# Substitutions in a nanobody against DNA polymerase III subunit psi

The target is DNA polymerase III subunit psi from Vibrionaceae.

Target sequence: MLTDIQRLQAMGLSVWQLRHPELYGREQEVIQLPENCQLLLVCDDPLSEQDAWLFGNILKSMKLDADKARQLPHAALAALGDHYLVWCWYIGEPEVMIDGVRTLRSLPLAQMHDNPAAKRDLWRQICQYD

Starting nanobody, numbered sequentially along the chain: EVQLVESGGGVVQPGGSLRLSCAASGFFIRYYNMYWYRQAAGIERELIASITTDGSTNYVDSVKGRFTISRDNSENTMYLQMNSLRAEDTGLYYCASYLMVPQFGPSDDIDYWGQGTLVTVSS

Computed backbone of the complex, before any changes:
């Protein structure tokens, strides 16, 4: 049985897929998220174990199970098909954003572990939504 | 845009009562500890009352038993009922908010301040 950390590290595309986002989202190819996916983490790098632990704690604070989150790199957003997302969480500076979804922005997770101000800012964004 | 807007200030005789309101927009007070501060002329702004997200209250000794802080999260508004007012209660009253982050470390800063409402207690 996978731990929540292992599930979160497996939630995104494979390492090859993350390193080659240009191969996804080409004409006539569409990325489909699971129907129960409520949160998309837009992050170009796979999560380390420590980053997955932090991400999982934040999901718990948002009352989201780990299986309701997926990761895509920024370049893959143009190929995203229909979805049921409630949240889209961008790491860094997005060039493309998903319309009609609650937006969160933050520093890379690796830079948040010893950064109470960054964690607090993210929580403030979450709390701006009802 | 985030705003805290105080209202209900005015001129009142000693022994009188006023009710101050603090209406929030741009955020939901249910996630915030809320505070009343006051500032008399020539004095630093002082915390006088607080109410946590779970409704626990605290008061400085000079207002205990006379002032009551309350919140209505559905109206996104905090109140201060001020009874038995004294001349030394004269000042500018500010509301303030501080985001409660249960799983992250605390911050000592206030997140948002109101502009203040003037209370004058004079005979």
């Amino acid at each position: 049985m996978l731990t929540d950390i292992q599930r979160l590290q497996a939630m995104g595309l494979s390492v090859w897929q993350l390193r080659h986002p240009e191969l996804y989202g080409r004409e006539q190819e569409v990325i489909q998220l699971p129907e129960n996916c409520q949160l998309l983490l837009v992050c170009d790098d796979p999560l380390s174990e420590q980053d997955a632990w932090l991400f999982g704690n934040i999901l718990k604070s948002m009352k989201l199970d780990a299986d309701k989150a997926r990761q895509l790199p920024h370049a893959a957003l143009a190929a995203l098909g229909d979805h049921y997302l409630v949240w889209c969480w961008y790491i860094g500076e997005p060039e493309v954003m998903i319309d009609g979804v609650r937006t969160l922005r933050s520093l890379p997770l690796a830079q948040m572990h010893d950064n109470p101000a960054a964690k607090r800012d993210l929580w403030r964004q979450i709390c701006q939504y009802d | 845009e985030v705003q805290l807007v105080e209202s209900g200030g005015g001129v009142v005789q000693p022994g009188g009562s006023l009710r101050l309101s603090c209406a929030a927009s741009g955020f939901f007070i249910r996630y915030y500890n809320m505070y009343w501060y006051r500032q008399a002329a020539g004095i630093e702004r002082e915390l006088i009352a607080s109410i946590t997200t779970d409704g626990s209250t605290n008061y400085v000794d000079s207002v205990k038993g006379r002032f009551t802080i309350s919140r209505d999260n559905s109206e996104n508004t905090m109140y201060l009922q001020m009874n038995s007012l004294r001349a030394e209660d004269t000042g500018l009253y500010y509301c303030a908010s501080y985001l409660m982050v249960p799983q992250f470390g605390p911050s000592d800063d206030i997140d948002y301040w109101g502009q203040g409402t003037l209370v004058t207690v004079s005979s």

Every structure and every effect on binding described here comes from computation, not experiment.

## Variant 1: D to E at position 109

The binder's D109 lies in CDR3, the third binding loop, and makes no stable contact with the target. In silico, this substitution should not alter affinity, so the starting design remains the current lead. E109 finds no lasting partner either, which probably explains why lengthening the acid matters little here.

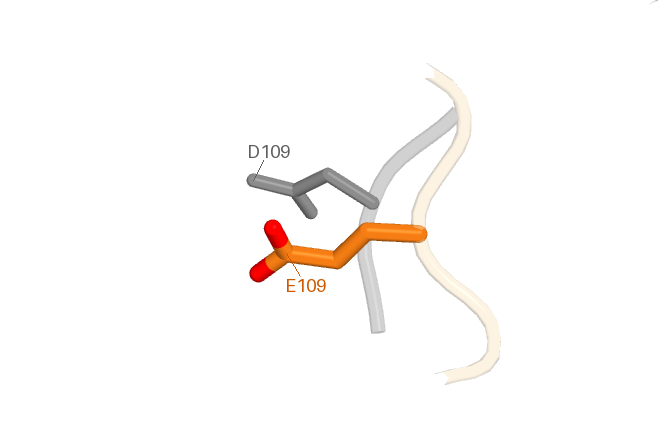
D to E at position 109, with the old binder laid onto the new pose, the old side chain gray, the new one orange, and no target residue (otherwise blue) close enough to draw. Each close-up shows one of several predicted models, with close polar atoms joined by dashes; the text counts only contacts that most of the models share.

## Variant 2: L to D at position 99

L99 in CDR3 rests against the target's W123, R124 and C127, and its backbone hydrogen-bonds to the target's R120. The short version: likely worse binding. The variant cannot be placed reliably, but a plausible reason is that aspartate gives up hydrophobic packing and is costly to bury.

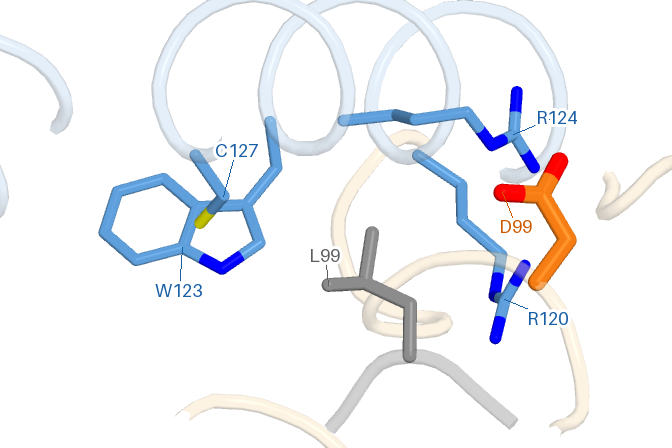
L to D at position 99, overlaid on the earlier pose beside target R120, W123, R124 and C127.

## Variant 3: F to R at position 104

F104 in CDR3 lies against the target's K119 and R120. In a word, the prediction is worse. No dependable pose emerges, though a new positive charge may well be repelled by these two basic residues.

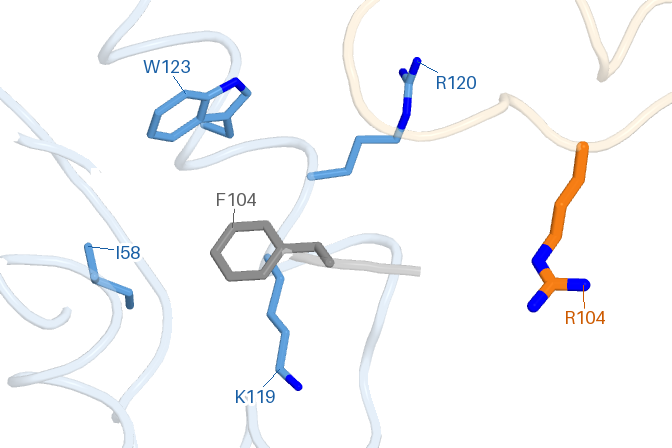
F to R at position 104, overlaid on the earlier pose beside target I58, K119, R120 and W123.

## Variant 4: F to D at position 104 and D to E at position 109

The binder's F104, beside target K119 and R120, now becomes an acid, while its unengaged D109 is lengthened. Against the target, this form is predicted to perform better than the current lead, and both substitutions carry forward.

Neither new side chain holds a stable contact in this model, so contacts do not explain the gain. Since E109 alone is neutral, D104 is the likelier contributor, perhaps through general attraction to the basic surface, although the two may cooperate.

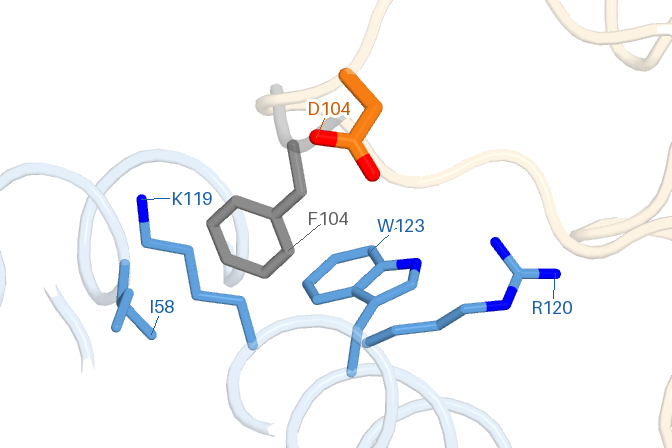
F to D at position 104, with target I58, K119, R120 and W123.

## Variant 5: Y to R at position 32 and P to I at position 102

Y32 in CDR1, the first binding loop, grazes target R124, while P102 in CDR3 sits against target S61 and W123. In silico, the pair should lower affinity sharply. The binding geometry is uncertain. Charge repulsion near R124 or loss of proline's restraint on the loop could each be responsible.

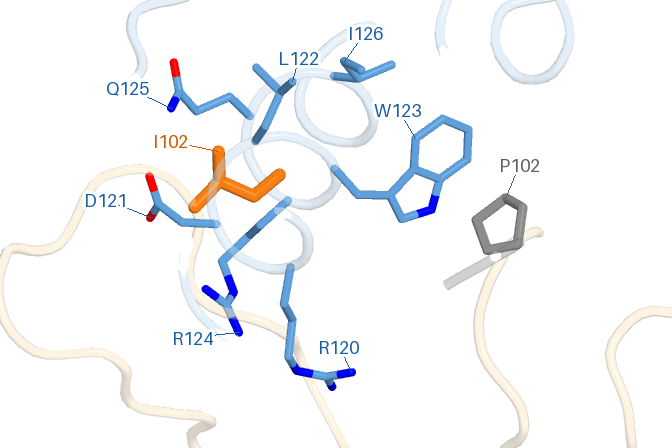
P to I at position 102, overlaid on the earlier pose beside target residues R120 through I126.

## Variant 6: Q to Y at position 103 and D to F at position 111

In CDR3, Q103 brushes target S61, and D111 forms salt bridges with target R120 and R124. The short version: likely much worse binding. The new contacts cannot be trusted, but phenylalanine cannot form salt bridges. That loss is an appealing explanation, though the bulkier Y103 may also contribute.

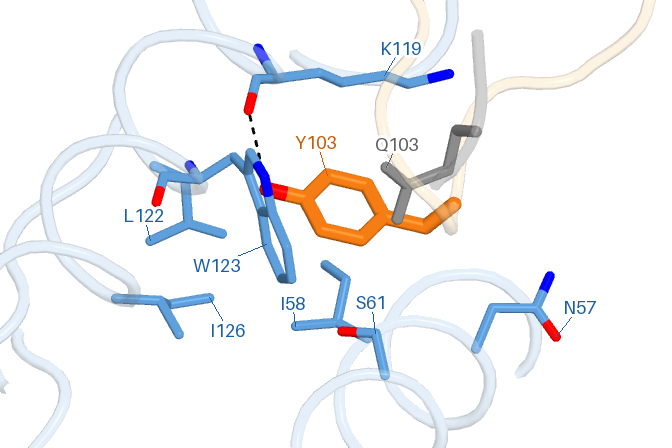
Q to Y at position 103, with target residues including N57, I58, S61 and W123.

## Variant 7: P to W at position 102 and Y to Q at position 112

The binder's P102 meets target S61 and W123, whereas Y112, at the end of CDR3, only skims target R124. The computed verdict is far worse. With no reliable structure, one can only suggest that tryptophan is too large for proline's place, and an effect of Q112 cannot be excluded.

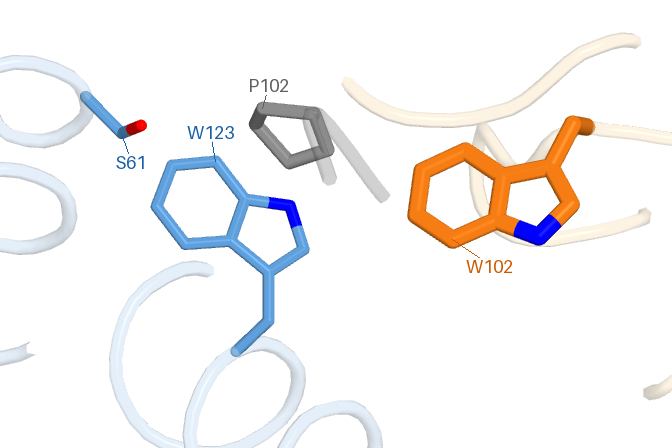
P to W at position 102, overlaid on the earlier pose beside target S61 and W123.

## Variant 8: Y to F at position 98

Y98 in CDR3 both leans on target R120 and hydrogen-bonds to it. The phenylalanine form is expected to perform worse than the current lead. F98 keeps the packing but loses the hydrogen bond, suggesting that a bulky ring with no polar group is a poor neighbour for this arginine.

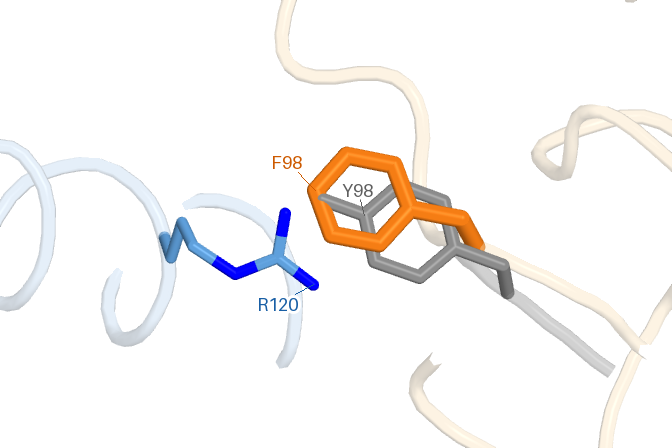
Y to F at position 98, with target R120.

## Variant 9: Y to H at position 31 and M to L at position 100

Y31 in CDR1 touches target C127, and M100 in CDR3 hydrogen-bonds through its backbone to target W123. In silico, these substitutions should not alter affinity, and neither is kept.

Both contacts survive, as makes sense for a ring replacing a ring and a bond that uses no side chain. The binder's Q103 also gains packing with target I58 and a hydrogen bond to target S61, without a clear net benefit.

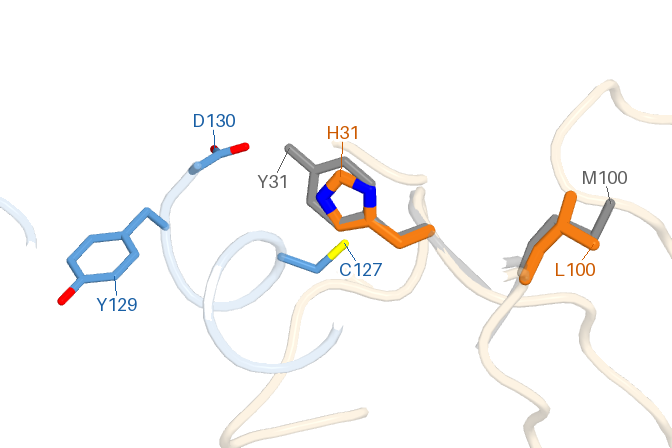
Y to H at position 31 and M to L at position 100, with target C127, Y129 and D130.

## Variant 10: F to N at position 28 and Y to D at position 98

F28 in CDR1 lies along target Q128, Y129 and D130, while the binder's Y98 packs against and hydrogen-bonds to target R120. The short version: likely better binding, making this the current lead.

D98 forms a salt bridge with R120. N28 hardly reaches D130, but the binder's Y31 now contacts and hydrogen-bonds to that residue, and its V101 gains contact with target K119. Either the charge pairing or the rearranged contacts could explain the gain.

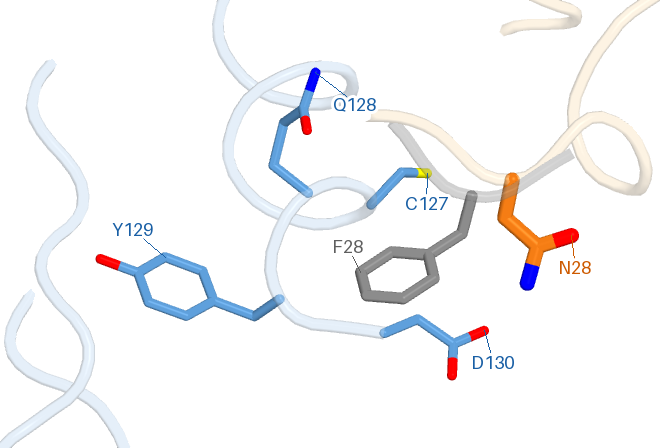
F to N at position 28, with target C127, Q128, Y129 and D130.

## Variant 11: V to N at position 101 and S to G at position 107

In CDR3, V101 nestles among target K119, R120 and W123, and S107 lightly touches R120. Summed up, the prediction is far worse. The model cannot position this variant with confidence. Asparagine may be too polar for valine's site, and glycine may loosen the loop.

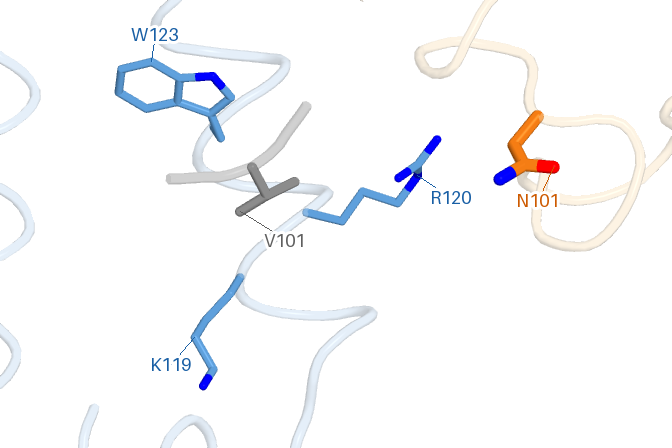
V to N at position 101, overlaid on the earlier pose beside target K119, R120 and W123.

## Variant 12: L to P at position 99 and V to N at position 101

Together, the binder's L99 and V101 cover target K119, R120, W123 and R124, with L99 also bonding to R120 through its backbone. This form is predicted to perform far worse than the current lead. Its pose is unresolved. Two hydrophobic contacts are probably disturbed at once, and proline may distort the backbone, but their shares cannot be separated.

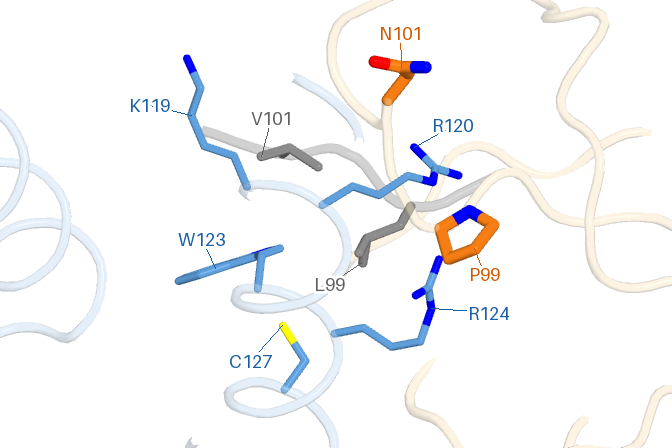
L to P at position 99 and V to N at position 101, overlaid on the earlier pose beside target K119, R120, W123, R124 and C127.

## Variant 13: V to F at position 101

Here the binder's V101, against target K119, R120 and W123, changes alone. In silico, phenylalanine should lower affinity greatly.

F101 still meets K119 and W123 but loses R120. The binder's P102, Q103 and D104 lose their packing with target S61, I58 and P116, respectively, while Q103 picks up target N57 and the binder's S107 settles against R120. The ring appears to displace the loop, so size likely matters as well as hydrophobicity.

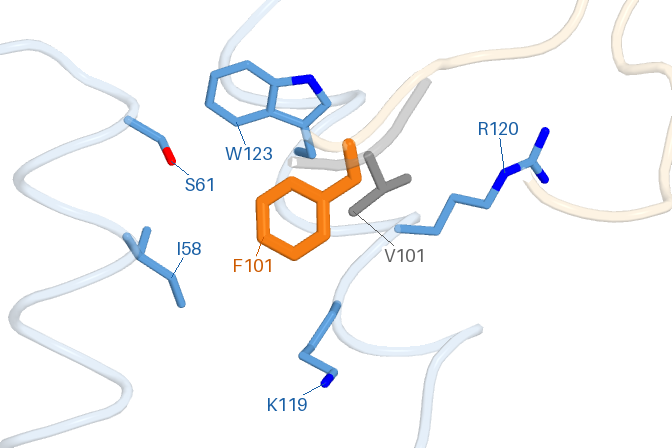
V to F at position 101, with target I58, S61, K119, R120 and W123.

## Variant 14: D to G at position 98

The binder's D98 holds a salt bridge with target R120. The short version: likely better binding, and G98 joins the current lead.

Glycine scarcely contacts R120, but the binder's E109 now lies against that arginine and forms its own salt bridge, while its D104 loses packing with target K119. Removing the side chain may give E109 room or let the loop adjust. A lost contact can be outweighed by what neighbours gain.

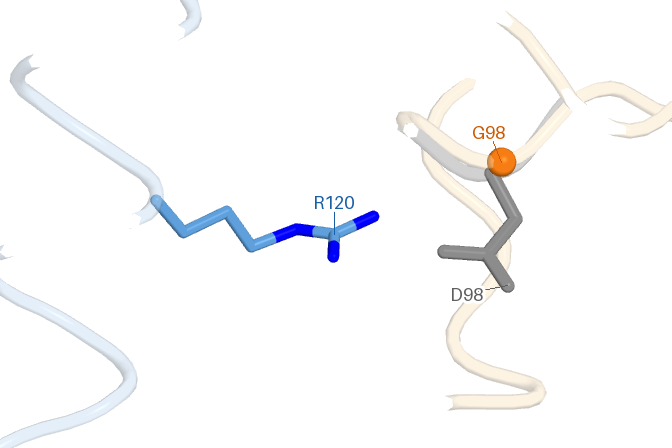
D to G at position 98, with target R120.

## Variant 15: N to Y at position 28 and Q to V at position 103

The binder's N28 just reaches target D130, while its Q103 touches target I58 and hydrogen-bonds to target S61. In brief, the modelled result is far worse.

Y28 rests on D130, and V103 contacts target N57, I58 and K119. The binder's D104 also regains packing with K119. The S61 hydrogen bond is gone, however, and the added packing may not repay it, although either substitution could be at fault.

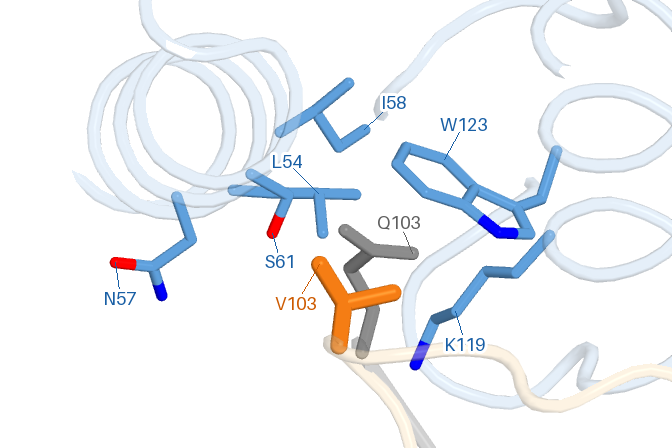
Q to V at position 103, with target L54, N57, I58, S61, K119 and W123.

## Variant 16: L to F at position 99

The binder's L99 fits against target R120, W123 and R124, with a backbone hydrogen bond to R120. The phenylalanine form is expected to perform far worse than the current lead.

F99 adds contact with target C127 but loses the backbone bond. The binder also loses E109's packing with R120 and D111's salt bridge to R124. The larger ring probably pushes these partners out of alignment.

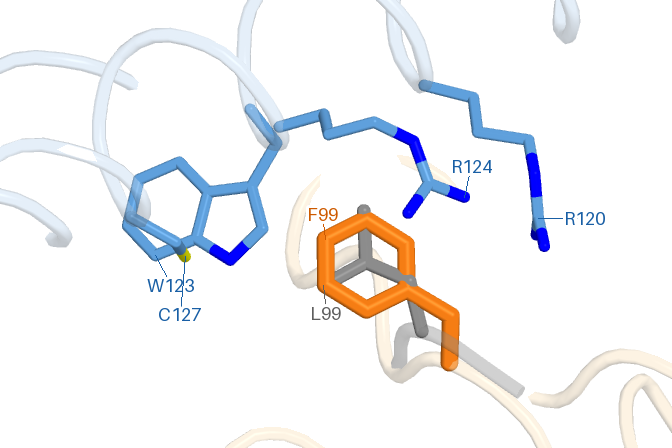
L to F at position 99, with target R120, W123, R124 and C127.

## Variant 17: Y to H at position 31

The binder's Y31 contacts target C127 and D130 and hydrogen-bonds to the latter. In silico, histidine should leave affinity about the same, so tyrosine stays. H31 reproduces those contacts, suggesting that either polar ring serves.

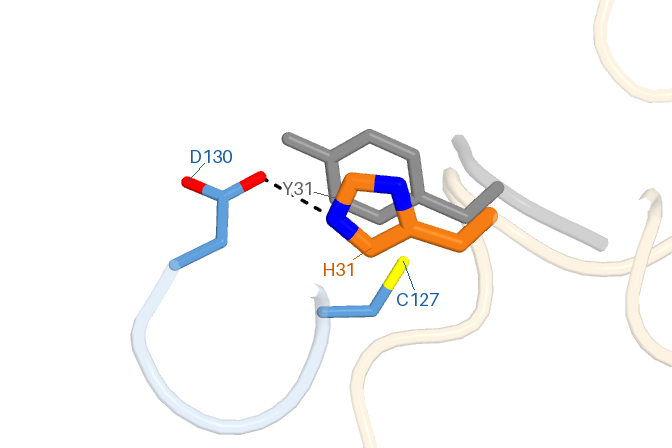
Y to H at position 31, with target C127 and D130.

## Variant 18: N to D at position 28 and P to Y at position 102

The binder's N28 sits at the fringe of target D130, and its P102 rests on target S61 and W123. The short version: likely much worse binding. No trustworthy pose is available. D28 might repel D130, and tyrosine might crowd or reshape the loop.

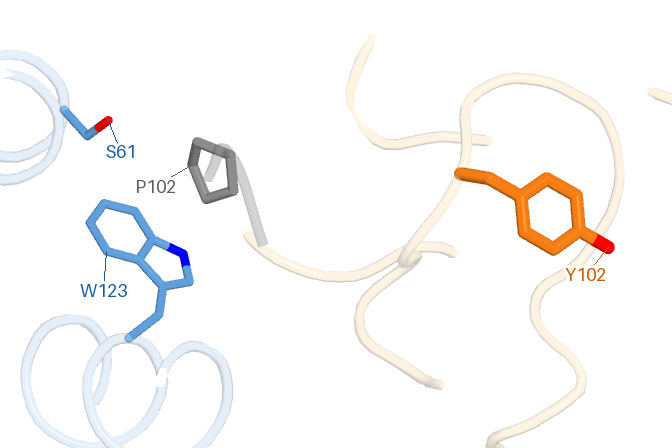
P to Y at position 102, overlaid on the earlier pose beside target S61 and W123.

## The best design and what the target wants

Variant 14 is the best overall, with far better predicted binding than the start and a confidently modelled interface. It carries F to N at position 28, Y to G at position 98, F to D at position 104 and D to E at position 109.

Final sequence: EVQLVESGGGVVQPGGSLRLSCAASGFNIRYYNMYWYRQAAGIERELIASITTDGSTNYVDSVKGRFTISRDNSENTMYLQMNSLRAEDTGLYYCASGLMVPQDGPSDEIDYWGQGTLVTVSS

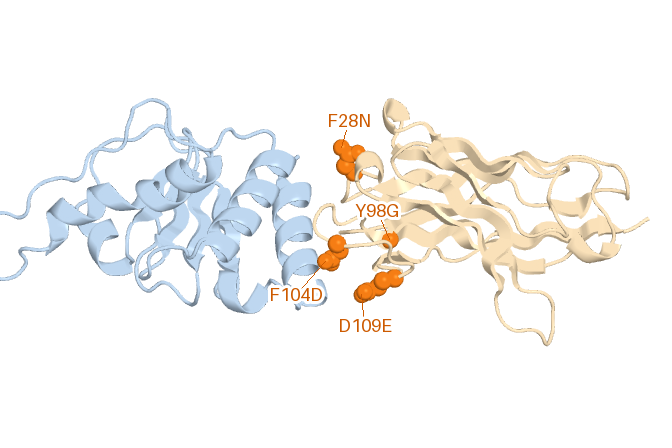
The final complex, with the target pale blue, the binder pale orange and side chains that differ from the start as orange spheres.

The predictions favor compact nonpolar side chains against the target helix bearing W123. The binder's L99 and V101 fill this role, supported by backbone hydrogen bonds from positions 99 and 100. Its P102 and Q103, reaching toward target S61, also look worth keeping, though each is replaced only alongside another substitution.

Around this core, the predictions favor acids facing the target's basic residues. In the final model, binder D104 pairs with K119, E109 with R120, and D111 with R120 and R124, while glycine does best at nearby position 98. In CDR1, R30 forms a salt bridge with target D130, and position 31 accepts tyrosine or histidine.

The predictions argue against phenylalanine at binder positions 98, 99 and 101, aspartate at 99 and arginine at 104.